# Mutating a minibinder against a Bacteroidota glyoxalase

The target is a glyoxalase from Bacteroidota, possibly a single domain of it.

Target sequence: MIKGLFETHIEVSNMEEAIAFYSNILNLELAHIDHPRRIAFLWLTPAKKAMLGLWEKPSPIQKRHFAFQCDLEFIRDSAVSWLEKNDLKPYNFLNNGSAEPMVFAWMPAIAIYFDDPDGNSLEFISMLEGQGLPELGVINYVDWLKITETIQKPT

Starting binder sequence: RRLIFRGKFEFERDGDTYYAGLFDVEDDGEKRLEIFIFKQDGNNRHLVDDDKEYYDVLEDFLN

All the structures and binding outcomes here are computed, and none is measured in the lab.

## The first two strands

Phe5, in the binder's first strand, rests against the target's Glu135. What happens to binding in the p.Phe5Pro variant? It is predicted to drop sharply, and no reliable bound arrangement emerges. Proline lacks a backbone NH and fits poorly within strands, so the mutation may disturb the binder's sheet as well as remove an aromatic contact.

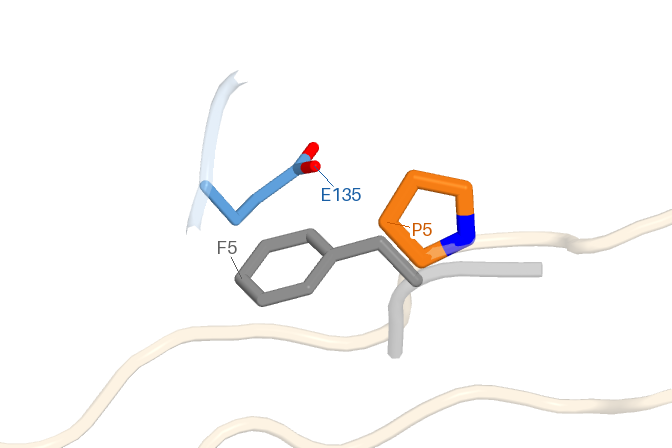
The p.Phe5Pro site beside target Glu135, with the old side chain in gray, the new one in orange and target residues in blue. Dashes in these pictures mark polar contacts in a single prediction; the text goes by what most predictions agree on, which may be fewer bonds.

Gly21, in the binder's second strand, makes no consistent contact with the target. Does p.Gly21Tyr weaken the interaction? No, the modelled interaction tightens, and this variant becomes the current lead. The new ring lies against target Leu136, while binder Phe38 gains a contact with target Ile139. Tyrosine probably covers hydrophobic surface that glycine leaves bare, and it also suits a strand better.

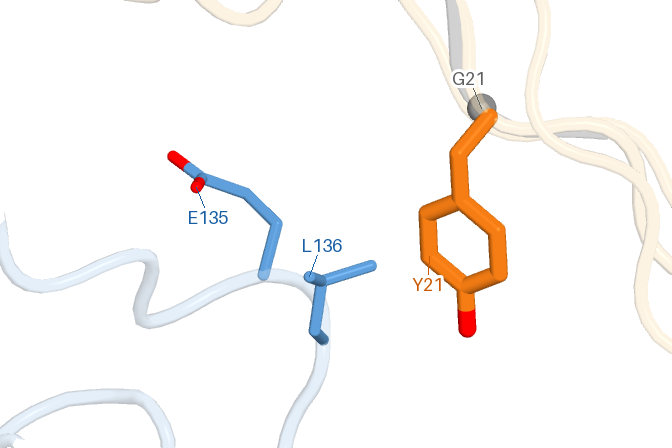
The p.Gly21Tyr site with target Glu135 and Leu136.

## The fourth strand and its neighbours

Binder Leu47 hydrogen-bonds through its backbone to target Asp143 and sits against Asp143, Lys146 and Ile147. Is it true that p.Leu47Phe binds about as well as the current lead? No, it is predicted to bind worse. Phenylalanine keeps the same partners and the hydrogen bond, so the contacts do not explain the decline. Perhaps a flat, bulky ring fits this spot less comfortably.

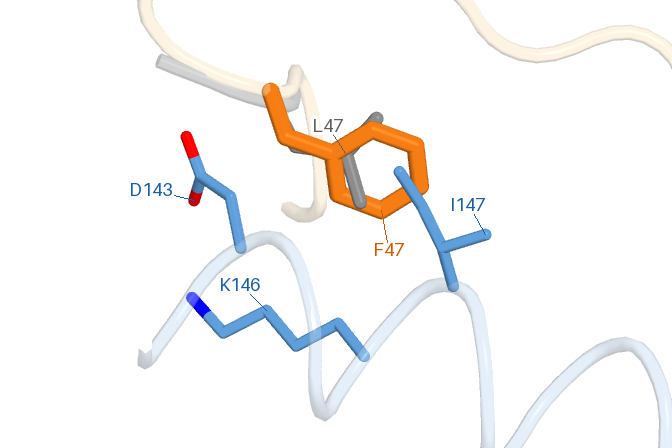
The p.Leu47Phe site with target Asp143, Lys146 and Ile147.

Along with Leu47 and Phe5, the next variant alters binder Leu3, which bonds through its backbone to target Gln131 and touches Leu133 and Ile151. Does p.Leu3Ile/p.Phe5Tyr/p.Leu47Thr make the association less stable? Yes, predicted stability falls. Ile3 loses the backbone bond, and Tyr5 still meets target Glu135. Thr47 adds a hydrogen bond to target Asp143 but lets go of Lys146 and Ile147. That lost packing could matter, though no single mutation can be blamed.

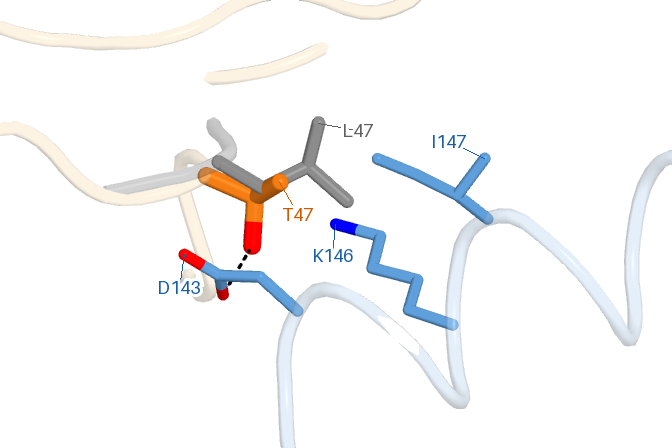
The p.Leu47Thr site with target Asp143, Lys146 and Ile147.

In the loop after this strand, binder Asp49 touches target Lys146 and forms a salt bridge with it. How would you characterise the impact of p.Asp49Glu on the bound state? The model finds it stabilised, and Glu49 joins Tyr21 in the current lead. The salt bridge persists, and binder Phe38 now touches target Asp143. The longer side chain may reach the lysine more easily, enough to outweigh bringing its negative charge near Asp143.

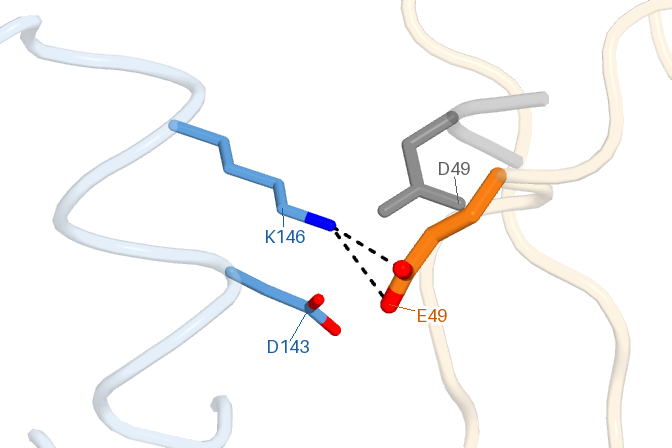
The p.Asp49Glu site with target Asp143 and Lys146.

Binder Leu47 still lies against target Asp143, Lys146 and Ile147. What happens to binding with p.Leu47Ser? It is expected to fall steeply. Serine hydrogen-bonds to Asp143 and Lys146 but gives up all of leucine's packing, and binder Phe38 loses target Leu136 and Ile139. Exposed polar bonds seem a poor trade for a well-fitted hydrophobic side chain. Together with the phenylalanine result, this suggests that both shape and greasiness count here.

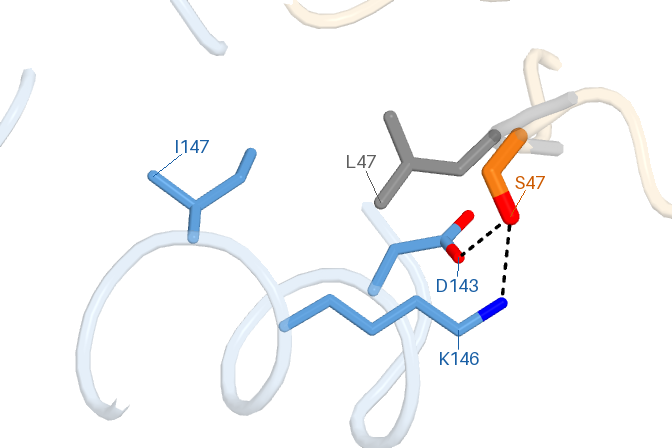
The p.Leu47Ser site with target Asp143, Lys146 and Ile147.

On the same strand, binder Arg45 donates a hydrogen bond to the backbone of target Leu136. Does p.Arg45Val weaken the interaction? Yes, according to the prediction. Valine only grazes target Asp143, the binder shifts its position, and its Phe23 trades target Leu136 for Leu133. A short nonpolar side chain cannot supply the bond that probably helps hold the binder against this loop.

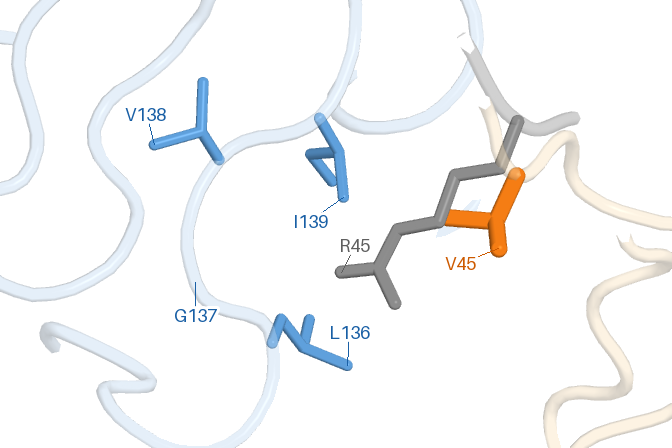
The p.Arg45Val site with target Leu136, Gly137, Val138 and Ile139.

## The third strand

Binder Phe38 nestles among target Leu136, Ile139, Asp143 and Ile147. True or false: p.Phe38Arg and the current lead bind about equally? False, as the variant's predicted binding is far worse. Arginine hydrogen-bonds to the backbone of Leu136 and Val138 but keeps only Ile139 as a packing partner. Binder Arg45 also loses its own bond to Leu136. A flexible, charged side chain is probably a poor filler for this mostly hydrophobic patch.

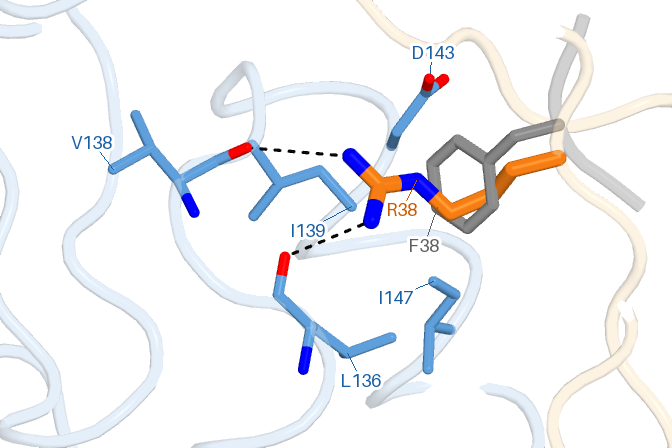
The p.Phe38Arg site with target Leu136, Val138, Ile139, Asp143 and Ile147.

Does p.Phe38Asp, which replaces the same ring and its four target contacts, make the association less stable? Yes, the computed association is much less stable. Aspartate keeps none of the packing and puts a negative charge near target Asp143, where repulsion may add to the cost. Since both charges do badly at this position, the shared cause is likely the loss of a large hydrophobic surface.

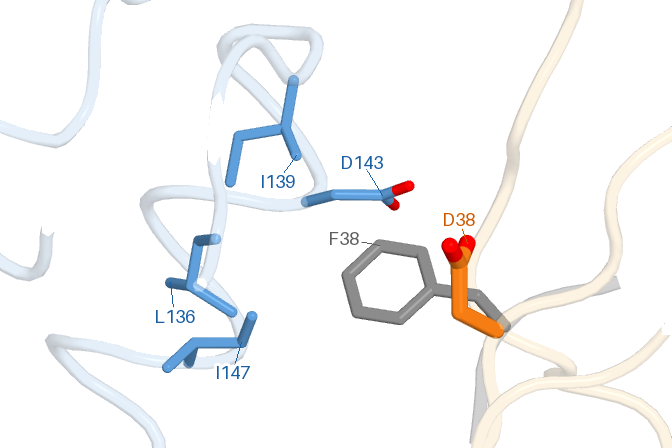
The p.Phe38Asp site with target Leu136, Ile139, Asp143 and Ile147.

## The N-terminus and the face of the sheet

Binder Arg1 only brushes target Gln131, Ile147, Thr148, Glu149 and Gln152. What impact does p.Arg1Asn have on the bound state? It is essentially unaltered in the model, so the current lead keeps Arg1. Asparagine touches target Ile151 and hydrogen-bonds to its backbone, but contacts at a presumably mobile chain end may be worth little.

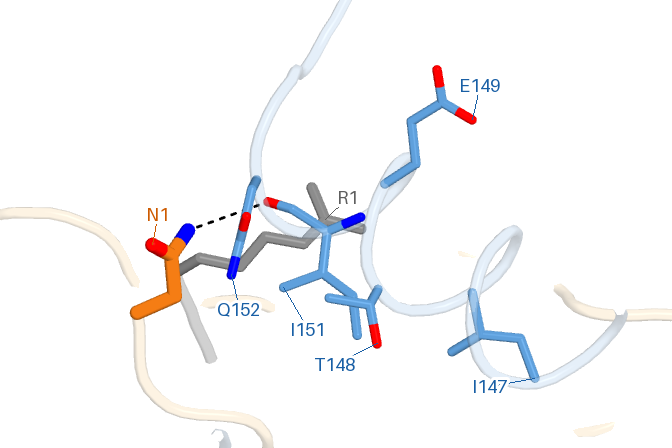
The p.Arg1Asn site with target Ile147, Thr148, Glu149, Ile151 and Gln152.

Binder Leu3 leans on target Leu133 and bonds through its backbone to Gln131. What happens to binding in the p.Leu3Phe variant? It likely stays put, and the mutation is not carried forward. The ring preserves both interactions and adds packing against target Gln131, Ile147 and Thr148. There appears to be room for a larger residue, but touching more of the target brings no predicted gain.

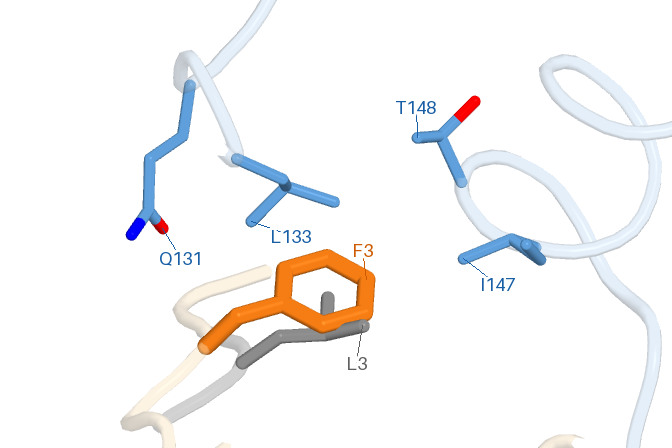
The p.Leu3Phe site with target Gln131, Leu133, Ile147 and Thr148.

Binder Phe5 still has target Glu135 as its partner. Does p.Phe5His weaken the interaction? Yes, the predicted weakening is large. Histidine also meets Glu135, so the contacts offer no clear explanation. Phenylalanine's larger, more hydrophobic ring may support the local structure in a way that neither histidine nor proline can.

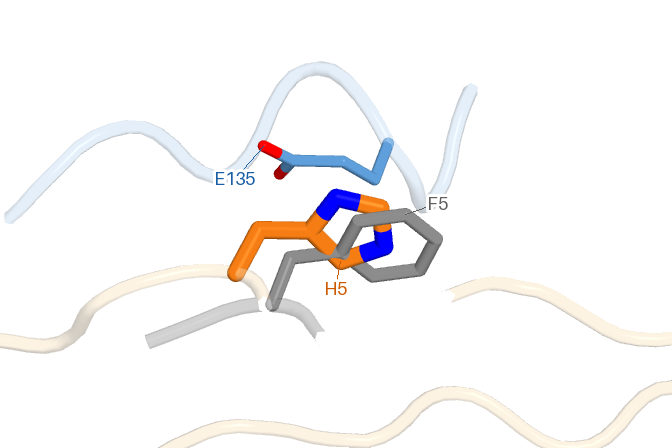
The p.Phe5His site with target Glu135.

Binder Tyr21 covers target Leu136, Phe38 fills the patch beside it, and Asn44 touches target Asn96. Is it true that p.Tyr21Lys/p.Phe38Tyr/p.Asn44Trp binds about as well as the current lead? No, it is predicted to bind far worse, and the model cannot place it on the target with confidence. Adding a charge and a hydroxyl near the hydrophobic patch could be costly, as could tryptophan's bulk, but their effects cannot be separated.

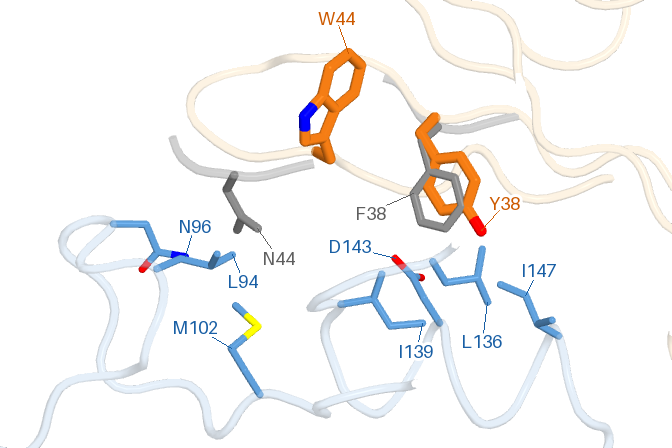
The p.Phe38Tyr and p.Asn44Trp sites, laid onto the earlier design's pose, with target Leu94, Asn96, Met102, Leu136, Ile139, Asp143 and Ile147.

Back at binder Leu3, with its backbone bond to target Gln131 and contact with Leu133, does p.Leu3Gln make the association less stable? No, computed stability is about the same, and the current lead stands. Glutamine hydrogen-bonds to Gln131 and lies against target Leu133 and Ile151. With aromatic and polar replacements both tolerated, this position seems undemanding.

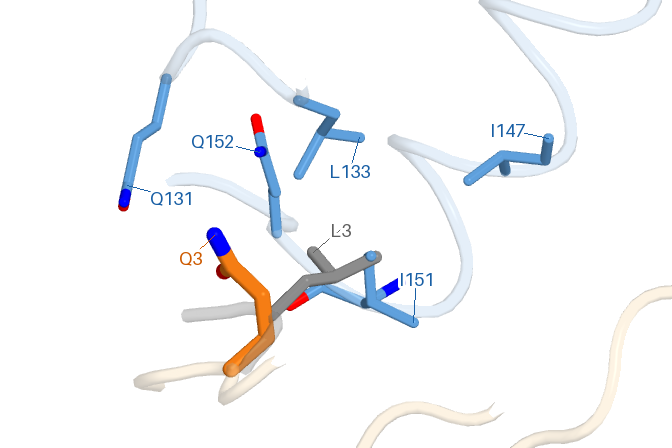
The p.Leu3Gln site with target Gln131, Leu133, Ile147, Ile151 and Gln152.

## Around the target's Glu135 and Leu136

Binder Gly7 and Ala20 have no lasting target contacts, while Arg45 bonds to the backbone of target Leu136. How would you characterise the impact of p.Gly7Ser/p.Ala20Ile/p.Arg45Lys? The bound state is predicted to be stabilised, and all three mutations enter the current lead.

Lys45 keeps the bond to Leu136, and Ser7 and Ile20 still make no steady contact. Binder Tyr21 now touches target Glu135 and hydrogen-bonds to its backbone, while binder Asn43 bonds to the backbone of target Leu94. Serine and isoleucine favor strands more than the residues they replace and may firm up the sheet, but the gain belongs to the trio as a whole.

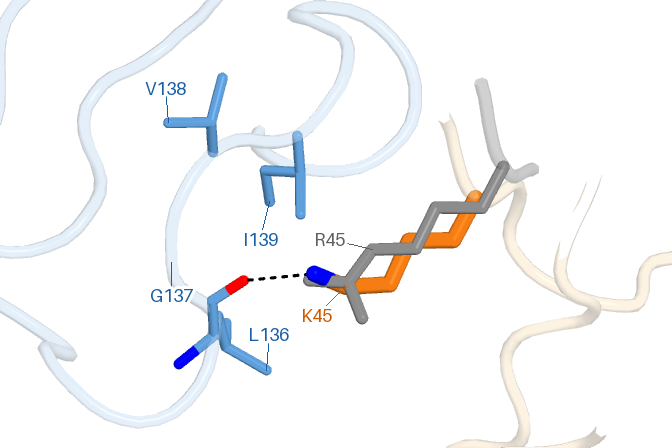
The p.Arg45Lys site with target Leu136, Gly137, Val138 and Ile139.

Binder Tyr21 now lies against both target Glu135 and Leu136, with a bond to the Glu135 backbone. What happens to binding with p.Tyr21Arg? It likely goes down. Arginine retains all those interactions, though binder Phe38 loses target Asp143, and binder Asn43 and Asn44 lose target Leu94. A rigid ring may cover Leu136 better than a flexible, charged chain does.

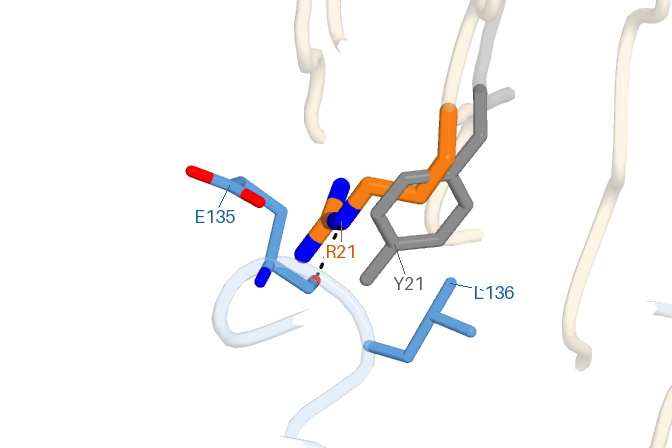
The p.Tyr21Arg site with target Glu135 and Leu136.

## The chain start and the hydrophobic patch

In the current lead, Arg1 bonds to the backbone of target Ile147 and Thr148. Binder Leu3 meets target Gln131 and Leu133, and Phe38 keeps its four partners. Does p.Arg1Phe/p.Leu3Pro/p.Phe38Leu weaken the interaction? Yes, the modelled interaction is weaker.

Phe1 swaps the hydrogen bonds for a contact with target Gln152, Pro3 keeps the backbone bond to Gln131, and Leu38 only skims target Ile139 and Ile147. The smaller residue at 38 is a plausible cause, given the earlier results there, but it is not tested alone.

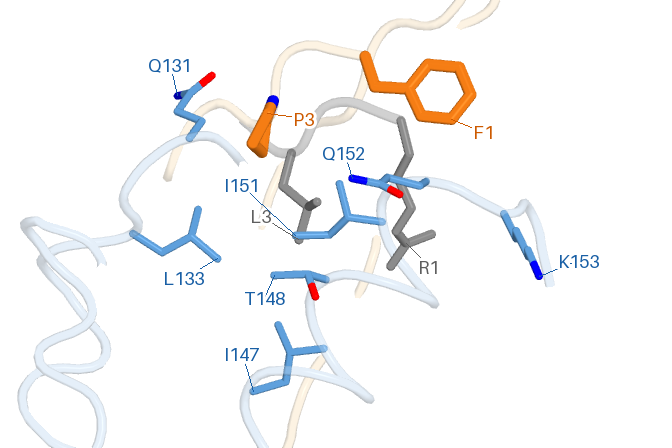
The p.Leu3Pro and p.Arg1Phe sites with target Gln131, Leu133, Ile147, Thr148, Ile151, Gln152 and Lys153.

## What this target wants from a binder

The best design carries p.Gly7Ser/p.Ala20Ile/p.Gly21Tyr/p.Arg45Lys/p.Asp49Glu. It is predicted to bind far better than the starting binder, with a confidently modelled interface.

Best binder sequence: RRLIFRSKFEFERDGDTYYIYLFDVEDDGEKRLEIFIFKQDGNNKHLVEDDKEYYDVLEDFLN

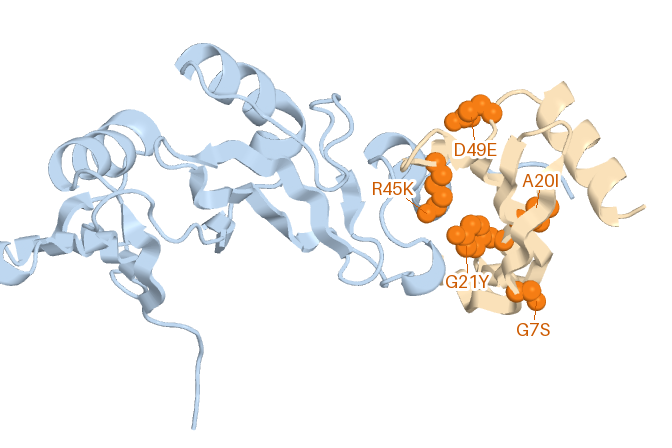
The whole final complex, with the target in pale blue, the binder in pale orange and side chains that differ from the start as orange spheres.

The predictions favor hydrophobic cover for the target's Leu136, Ile139 and Ile147. Binder Phe38 touches all three, supported by Tyr21 and Phe23 over Leu136 and by Phe36 and Leu47 over Ile147; Phe23 and Phe36 remain untested. Position 47 does best with leucine, and position 5 with phenylalanine beside target Glu135.

Around this patch, they favor a long hydrogen-bond donor at binder position 45, lysine or arginine, to reach the backbone of target Leu136. At position 49, glutamate is preferred to aspartate for pairing with target Lys146. Binder positions 1 and 3 tolerate the single substitutions tried.

The changes to avoid in the binder, by these predictions, are charge at 21 or 38, proline or histidine at 5, valine at 45, and serine or phenylalanine at 47. At positions 38 and 47, new hydrogen bonds do not make up for lost hydrophobic packing.